# Nanobody replacements along a strand of a cupin protein

The surface covered here lies at the N-terminal end of a cupin domain-containing protein. It consists of a β-strand, the loop that follows it, and nearby residues from later in the chain, with both hydrophobic and charged side chains on offer.

Target sequence, possibly one domain of the full protein: MSAGIYVLPPGATDNQSPHKEDEIYYVVRGKSKMRLGREERSISQGDVIFVEKNLEHRFFDIAEELVLLVVFAPAESG

Starting nanobody (VHH): DVQLVESGGGLVQAGGSLRLSCAASGFTFSNYIMYWGRQAPGKGREWVSGISWSGSVTAYASSVKGRFTISRDNAKNTLYLQMNNLKPEDTALYYCVKNDDPYRLWPFHTSWFKYWGQGTQVTVSS

Co-folded model of the target and the binder:
Amino acid sequence: MSAGIYVLPPGATDNQSPHKEDEIYYVVRGKSKMRLGREERSISQGDVIFVEKNLEHRFFDIAEELVLLVVFAPAESG
Amino acid sequence: DVQLVESGGGLVQAGGSLRLSCAASGFTFSNYIMYWGRQAPGKGREWVSGISWSGSVTAYASSVKGRFTISRDNAKNTLYLQMNNLKPEDTALYYCVKNDDPYRLWPFHTSWFKYWGQGTQVTVSS
């Protein structure tokens, strides 16, 4: 298991590729949209998002500086 | 080329203070999260602190929280670490650190950090 904190300013481009690990995001603060495969949703402070391994996802339309706790299980391989 | 040049280390008595500086070049400093790391004698490298691109979000290892303050001056391309109430266990080579990922404030493992400066030695005498 590994963990990290992402900080994405308004207007940031999230260019991540699908990870080989399951991941959980917790929205510490901020507001944006998020694409999860074909699904799109709005996210905000307090939300918990599970992302299954190999699922394409990205944060976009960041309205307020986004601070995320992310946890990978197993530990992020790269 | 990314270059990170640390300065401000030295010998200090326990309870004392030091301020470290890091001059950064070869990349757009204001677009990146920056970090301090350290390596104590005979030990592996450890993450000490991170700061977001604007300075609005900071994070600290539990061993230094409340004593160390990370800051940055984007106009001068300089990263700082104010170290107060220093302890002998803070003795280490301190590194200015950058990664290619501009948004990750706290990667859990130091193996994720790509660019390390040469380091500046901090020695805390009892």
């Amino acid at each position: 298991m590994s963990a990290g904190i992402y900080v994405l300013p308004p207007g940031a481009t999230d260019n991540q590729s699908p990870h080989k690990e399951d991941e959980i995001y917790y929205v510490v603060r901020g507001k944006s949209k998020m694409r999860l495969g074909r699904e799109e949703r709005s996210i905000s402070q307090g939300d918990v998002i599970f992302v299954e391994k190999n699922l394409e996802h990205r944060f976009f339309d960041i309205a307020e500086e986004l601070v995320l706790l992310v946890v990978f299980a197993p530990a992020e391989s790269g | 080329d990314v270059q990170l040049v640390e300065s401000g280390g030295g010998l200090v008595q326990a309870g004392g203070s030091l301020r470290l500086s890091c001059a950064a070049s070869g990349f757009t400093f204001s677009n990146y999260i920056m970090y301090w790391g350290r390596q104590a004698p005979g030990k592996g490298r450890e993450w000490v602190s991170g700061i977001s691109w604007s300075g609005s979000v900071t994070a600290y290892a539990s061993s230094v929280k409340g004593r160390f303050t990370i800051s940055r001056d984007n106009a001068k391309n300089t990263l700082y670490l104010q170290m107060n109430n220093l302890k002998p266990e803070d003795t280490a080579l301190y590194y200015c650190v950058k990664n290619d990922d501009p948004y990750r404030l706290w990667p859990f493992h130091t193996s994720w950090f790509k660019y390390w400066g040469q380091g500046t030695q901090v020695t805390v005498s009892s």

Numbering is sequential along each chain and follows no antibody scheme. None of these binders has been made or assayed, so all structures and binding effects are predictions. Each variant is built on the best design so far, called the template, and compared with it. The first template is the starting nanobody, which the calculation cannot place reliably on the target.

## W53Q

W53Q, in CDR2, is predicted to improve binding and becomes the template. The binder now has a well-defined pose, with Gln53 hydrogen bonding to the backbone of target Val7 and resting against Pro9. A flexible amide probably suits this exposed backbone better than a bulky indole, although Trp53 offers no reliable contacts for comparison.

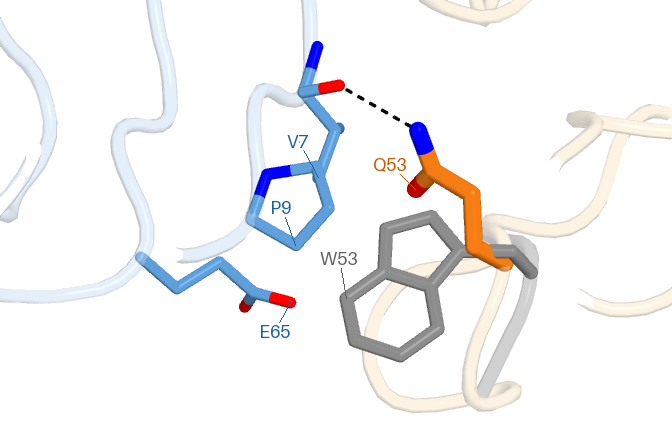
W53Q near target Val7, Pro9 and Glu65, with the old side chain in gray, the new one in orange and target residues in blue. Each close-up shows one of several predicted models, with close polar atoms joined by dashes; a bond that most other predictions lack is treated as absent in the text.

## S111R

With S111R in CDR3, computed binding stays about level. Neither serine nor arginine makes a lasting contact with the target, so the added charge apparently finds no partner. The template stays.

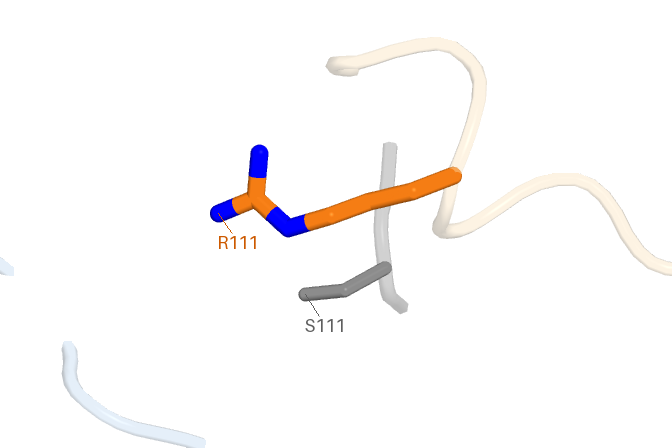
S111R, with no target residue near enough to draw.

## F108W

F108W makes little difference in silico and is not kept. Phe108 in CDR3 lies against target Ser2, Ala3 and Gly4, whereas Trp108 has no persistent contact. That packing seems to be dispensable.

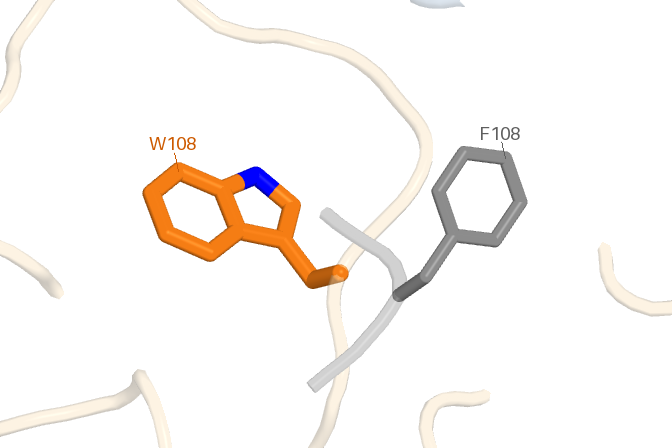
F108W, with the old binder overlaid on the new pose and no target residue close enough to show.

## S56H and W106T

Together, S56H and W106T leave predicted binding roughly unchanged, and the template stands. His56 loses the serine's hydrogen bond to target Glu65. Thr106 gives up the tryptophan's packing on target Gly4 but still touches Ile5 and bonds to its backbone. Meanwhile, binder Tyr103 reaches target Val7, and binder Phe108 reaches Phe72 and Glu76, so gains may offset losses.

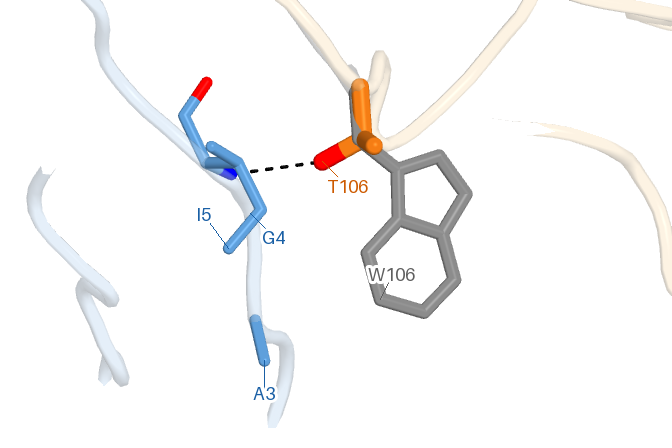
W106T beside target Ala3, Gly4 and Ile5.

## P107L and S111R

The pair P107L and S111R outperforms the template in silico and replaces it. Pro107 has no stable contact, but Leu107 forms a main-chain hydrogen bond with target Ala3 and covers Ala3, Gly4 and Ile5. Arg111 only grazes target Glu76. In CDR2, Gln53 gains packing on target Val7, and Val57 on Ile5 and Val67, while CDR3's Tyr103 lets go of target Thr13.

Since S111R alone is neutral on the same template, P107L is the likelier cause. Leucine supplies both a hydrophobic side chain and the backbone NH that proline lacks, which suits pairing with a strand.

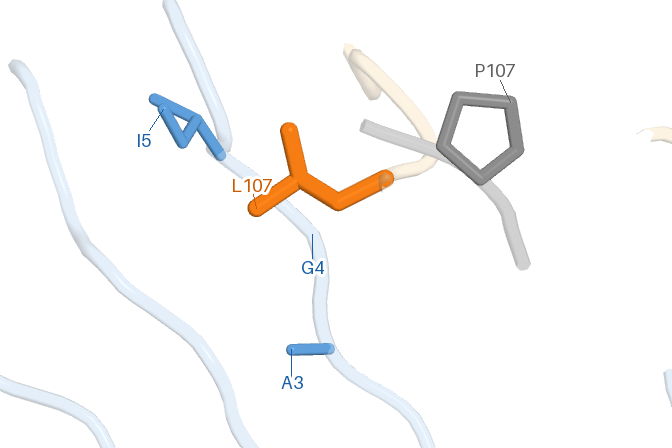
P107L by target Ala3, Gly4 and Ile5, with the old binder overlaid on the new pose.

## Y103H and L105G

Y103H with L105G is strongly disfavored by the calculation and is dropped. In the template, Tyr103 spans target Tyr6, Leu8, Pro9 and Ala12 and pairs its backbone with Val7. Leu105 both pairs with and leans on target Ile5. The variant has no dependable pose. A smaller ring and a flexible glycine could each undermine this stretch of CDR3, but their effects cannot be separated.

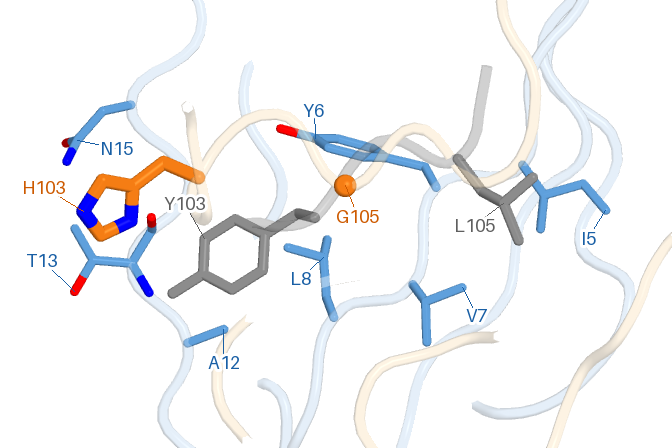
Y103H and L105G, overlaid on the earlier design's pose, along target Ile5 to Leu8, Ala12 and Thr13.

## I33A and Q53L

Computed binding goes down with I33A and Q53L, so neither is retained. Position 33 in CDR1 has no regular target contact as either residue. Leu53 touches target Val7 and Pro9, but its side chain cannot make glutamine's bond to the Val7 backbone. Binder Ser52 also leaves Val7, and Ser56 loses its bonds to target Arg29 and Glu65.

New contacts from binder Trp106 and Trp112 evidently fail to compensate. Loss of polar anchoring in CDR2 is a plausible cause, though I33A may act indirectly.

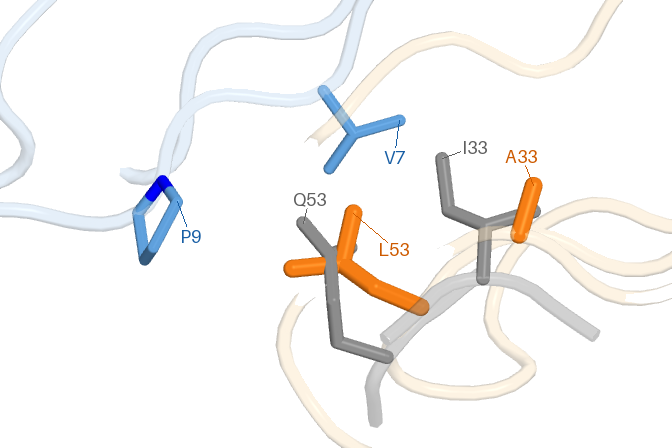
Q53L and I33A, shown with target Val7 and Pro9.

## S52L

S52L is predicted to impair binding severely and is discarded. Ser52 sits against target Val7, and with leucine there the binder no longer settles into a reliable pose. A hydrophobic partner for valine sounds reasonable, but there is probably room only for a small side chain.

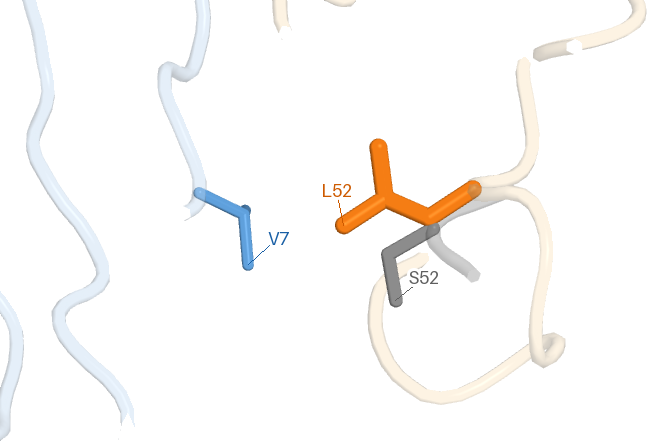
S52L next to target Val7.

## R104L

The calculation favors R104L, which joins the template. Arg104 lies on target Tyr6 and Phe72 and forms a salt bridge with Glu76. Leu104 contacts Gly4 and Tyr6 instead, and binder Trp106 picks up Phe72. An exposed salt bridge often yields little once desolvation is paid for, and nonpolar cover seems to be worth more on this aromatic patch.

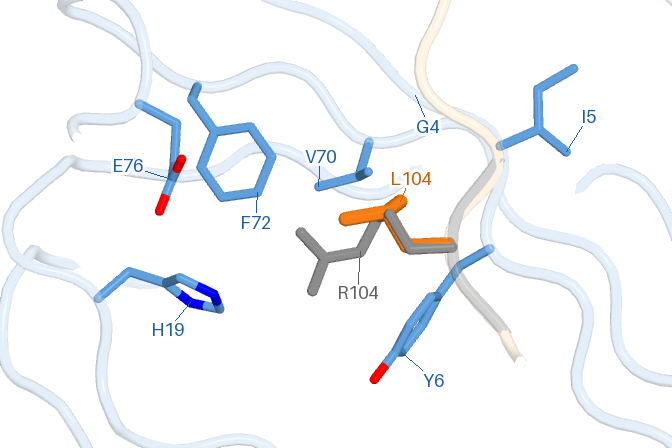
R104L among target Gly4, Tyr6, Val70, Phe72 and Glu76.

## L104R and L107E

Combining L104R and L107E sends computed binding sharply down, and the template is kept. Arg104 recovers the salt bridge with target Glu76 and hydrogen bonds to Tyr6, but Glu107 merely brushes Ala3 and Gly4, losing leucine's backbone bond and its hold on Ile5. Binder Gln53 and Val57 lose packing too, despite new contacts from Ile33 and Tyr103.

Undoing R104L presumably explains part of the drop, and a carboxylate on a nonpolar stretch of strand may add to it.

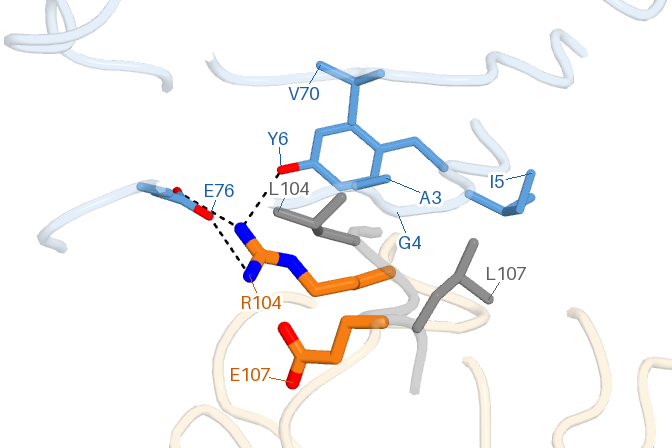
L104R and L107E near target Ala3 to Tyr6, Val70 and Glu76.

## G55S

G55S is neutral in the calculation and is not adopted. This CDR2 position makes no sustained target contact before or after, and the loop appears to tolerate a small side chain.

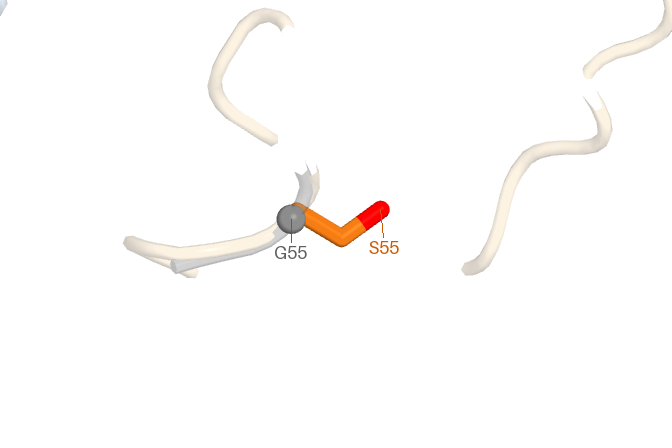
G55S, with no target residue within drawing range.

## Y103R

Y103R underperforms by a wide margin in silico, leaving the template in place. Arg103 keeps the backbone pairing with target Val7 and the packing on Tyr6 and Leu8, and adds a bond to the Thr13 backbone. However, it misses Pro9 and Ala12. Binder Val57 and Leu107 also lose some packing, while Trp112 gains target Glu76. The broad tyrosine ring probably fills this site in a way that a slender, charged chain cannot.

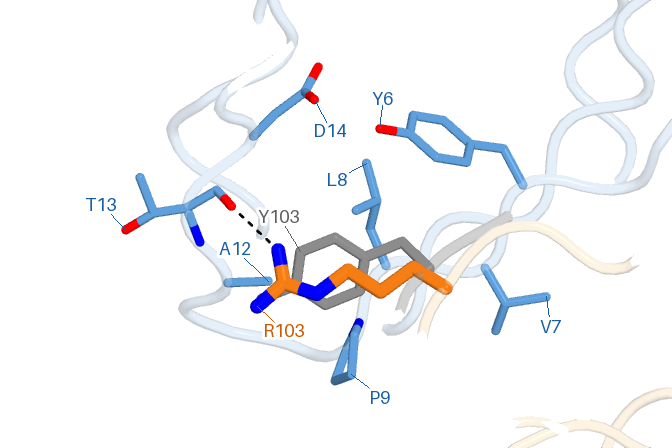
Y103R against target Tyr6 to Pro9 and Ala12 to Asp14.

## S54L

Predicted binding hardly moves with S54L, so the template is unchanged. Ser54 only skims target Glu65, and Leu54 finds no consistent partner. Binder Tyr103 regains contact with target Thr13, without evident benefit.

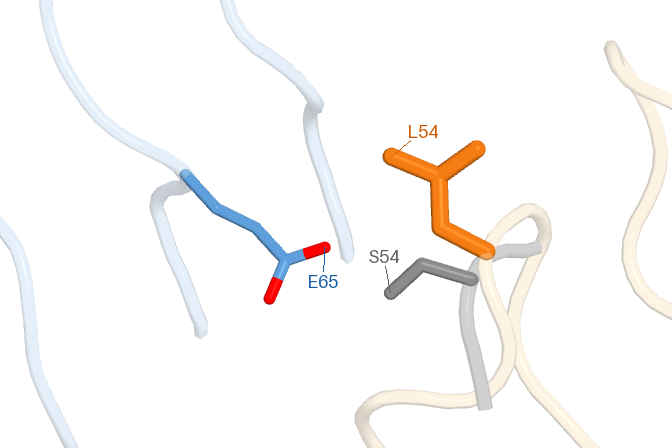
S54L near target Glu65.

## V57A and Y103T

V57A plus Y103T is heavily disfavored by the calculation and is set aside. Val57 normally covers target Ile5, Val7 and Val67, while Tyr103 covers Tyr6, Leu8, Pro9 and Ala12. With both shortened, no trustworthy pose emerges. Removing nonpolar bulk from CDR2 and CDR3 at once likely costs too much packing, though each replacement's share is unknown.

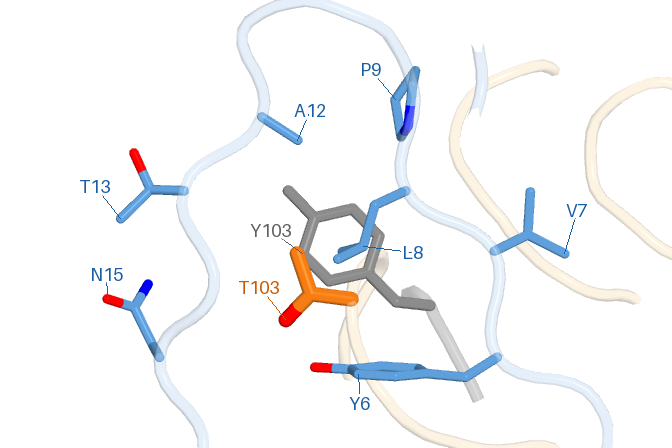
Y103T beside target Tyr6 to Pro9, Ala12 and Thr13.

## L104F

L104F performs about as well as the template in silico and is not carried forward. Phe104 retains leucine's contacts with target Gly4 and Tyr6 and extends to Val70 and Phe72. The site seems to accept either hydrophobic residue, with no clear reward for the extra reach.

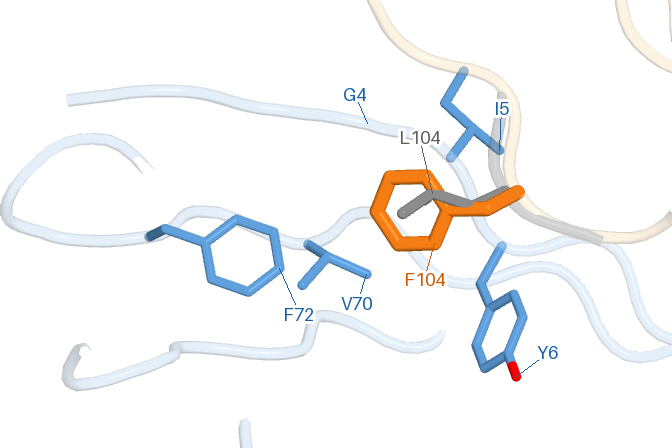
L104F among target Gly4, Ile5, Tyr6, Val70 and Phe72.

## H109T and F113M

Computed binding goes up with H109T and F113M, and both enter the template. His109 has only a glancing contact with target Ser2, and Thr109 has no steady one. Position 113 has none as either residue. The contacts do not explain this gain, and neither CDR3 replacement can be credited alone.

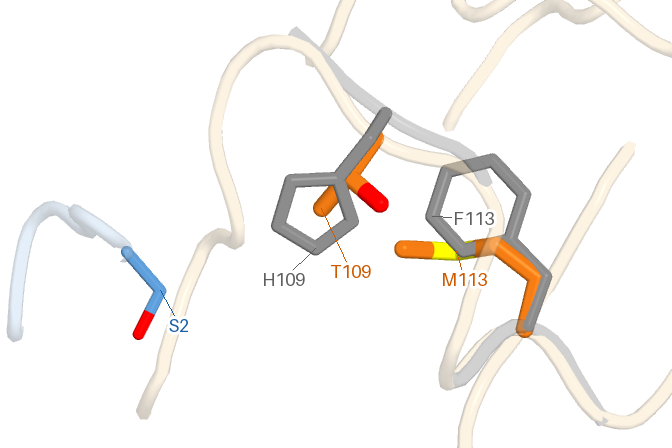
H109T and F113M, shown with target Ser2.

## S54K and L107T

S54K together with L107T is predicted to impair binding greatly, and neither is kept. Lys54 makes no lasting contact, even with target Glu65 nearby. Thr107 still hydrogen bonds to the backbone of target Ala3 but loses leucine's packing on Ala3, Gly4 and Ile5. Binder Gln53 loses its packing on target Val7, while Tyr103 gains a bond to Thr13.

Position 54 tolerates leucine, so the loss of Leu107 is the stronger suspect, although lysine's charge could contribute.

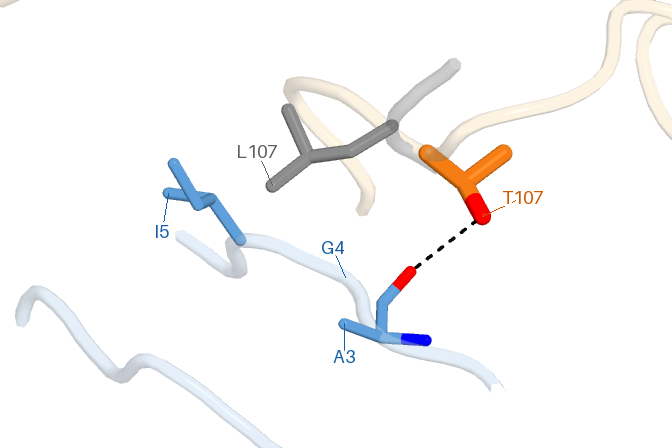
L107T beside target Ala3, Gly4 and Ile5.

## Y103K

Y103K underperforms in silico, so the template keeps its tyrosine. Like arginine, Lys103 preserves the pairing with target Val7, touches Tyr6 and Leu8, and bonds to the Thr13 backbone, but leaves Pro9 and Ala12 uncovered. Again, a polar bond appears to be a poor exchange for the ring's packing.

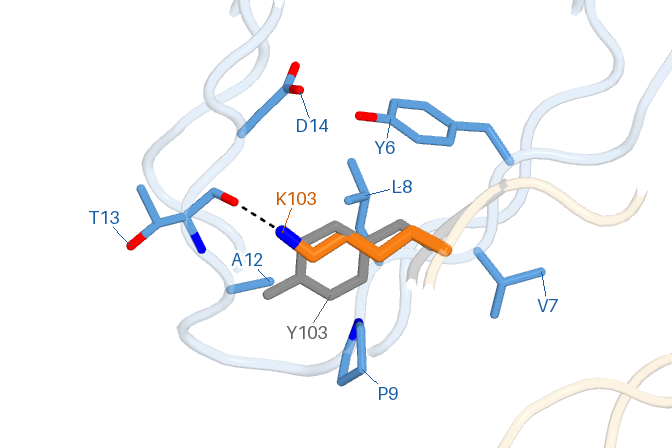
Y103K against target Tyr6 to Pro9 and Ala12 to Asp14.

## The resulting design

The best design overall carries W53Q, R104L, P107L, H109T, S111R and F113M. Its predicted binding is far better than that of the starting nanobody, and its interface is modelled with confidence.

Final sequence: DVQLVESGGGLVQAGGSLRLSCAASGFTFSNYIMYWGRQAPGKGREWVSGISQSGSVTAYASSVKGRFTISRDNAKNTLYLQMNNLKPEDTALYYCVKNDDPYLLWLFTTRWMKYWGQGTQVTVSS

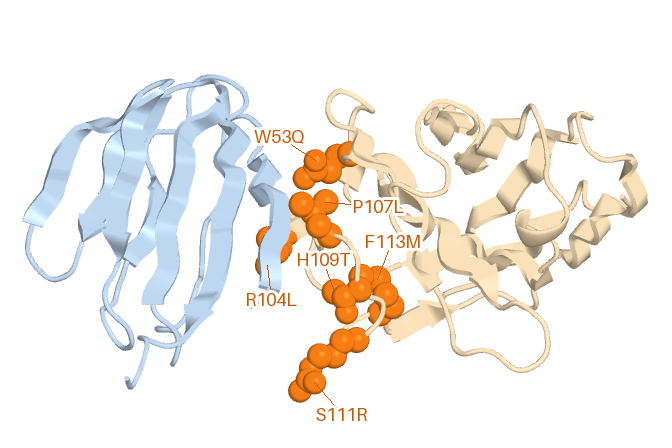
The whole final complex, with the target in pale blue, the binder in pale orange and the side chains that differ from the start as orange spheres.

## What this target wants from a binder

The predictions favor a CDR3 that runs alongside the target's first strand, with binder Tyr103, Leu105 and Leu107 pairing their backbones with target Val7, Ile5 and Ala3. Position 103 does best as tyrosine, whose ring reaches target Pro9 and Ala12. Position 104 prefers leucine or phenylalanine over target Gly4 and Tyr6. Position 107 does best as leucine, which offers nonpolar packing and a free backbone NH. Binder Trp106 and Trp112 add peripheral contacts.

In CDR2, the calculation favors a small residue at 52 and a glutamine at 53 that bonds to the backbone of target Val7. Binder Val57 covers target Ile5, Val7 and Val67. Binder Ser56 bonds to target Arg29 and Glu65, though a variant lacking it holds level. Positions 54, 55, 108 and 111 tolerate the single replacements tried.

The computed results argue against bulk at 52, positive charge at 103 and arginine at 104. Less certainly, because those replacements come in pairs, they also argue against shrinking 57 or 105 and putting polar side chains at 107. Along this strand, the predictions do not favor giving up hydrophobic packing for an extra salt bridge or hydrogen bond.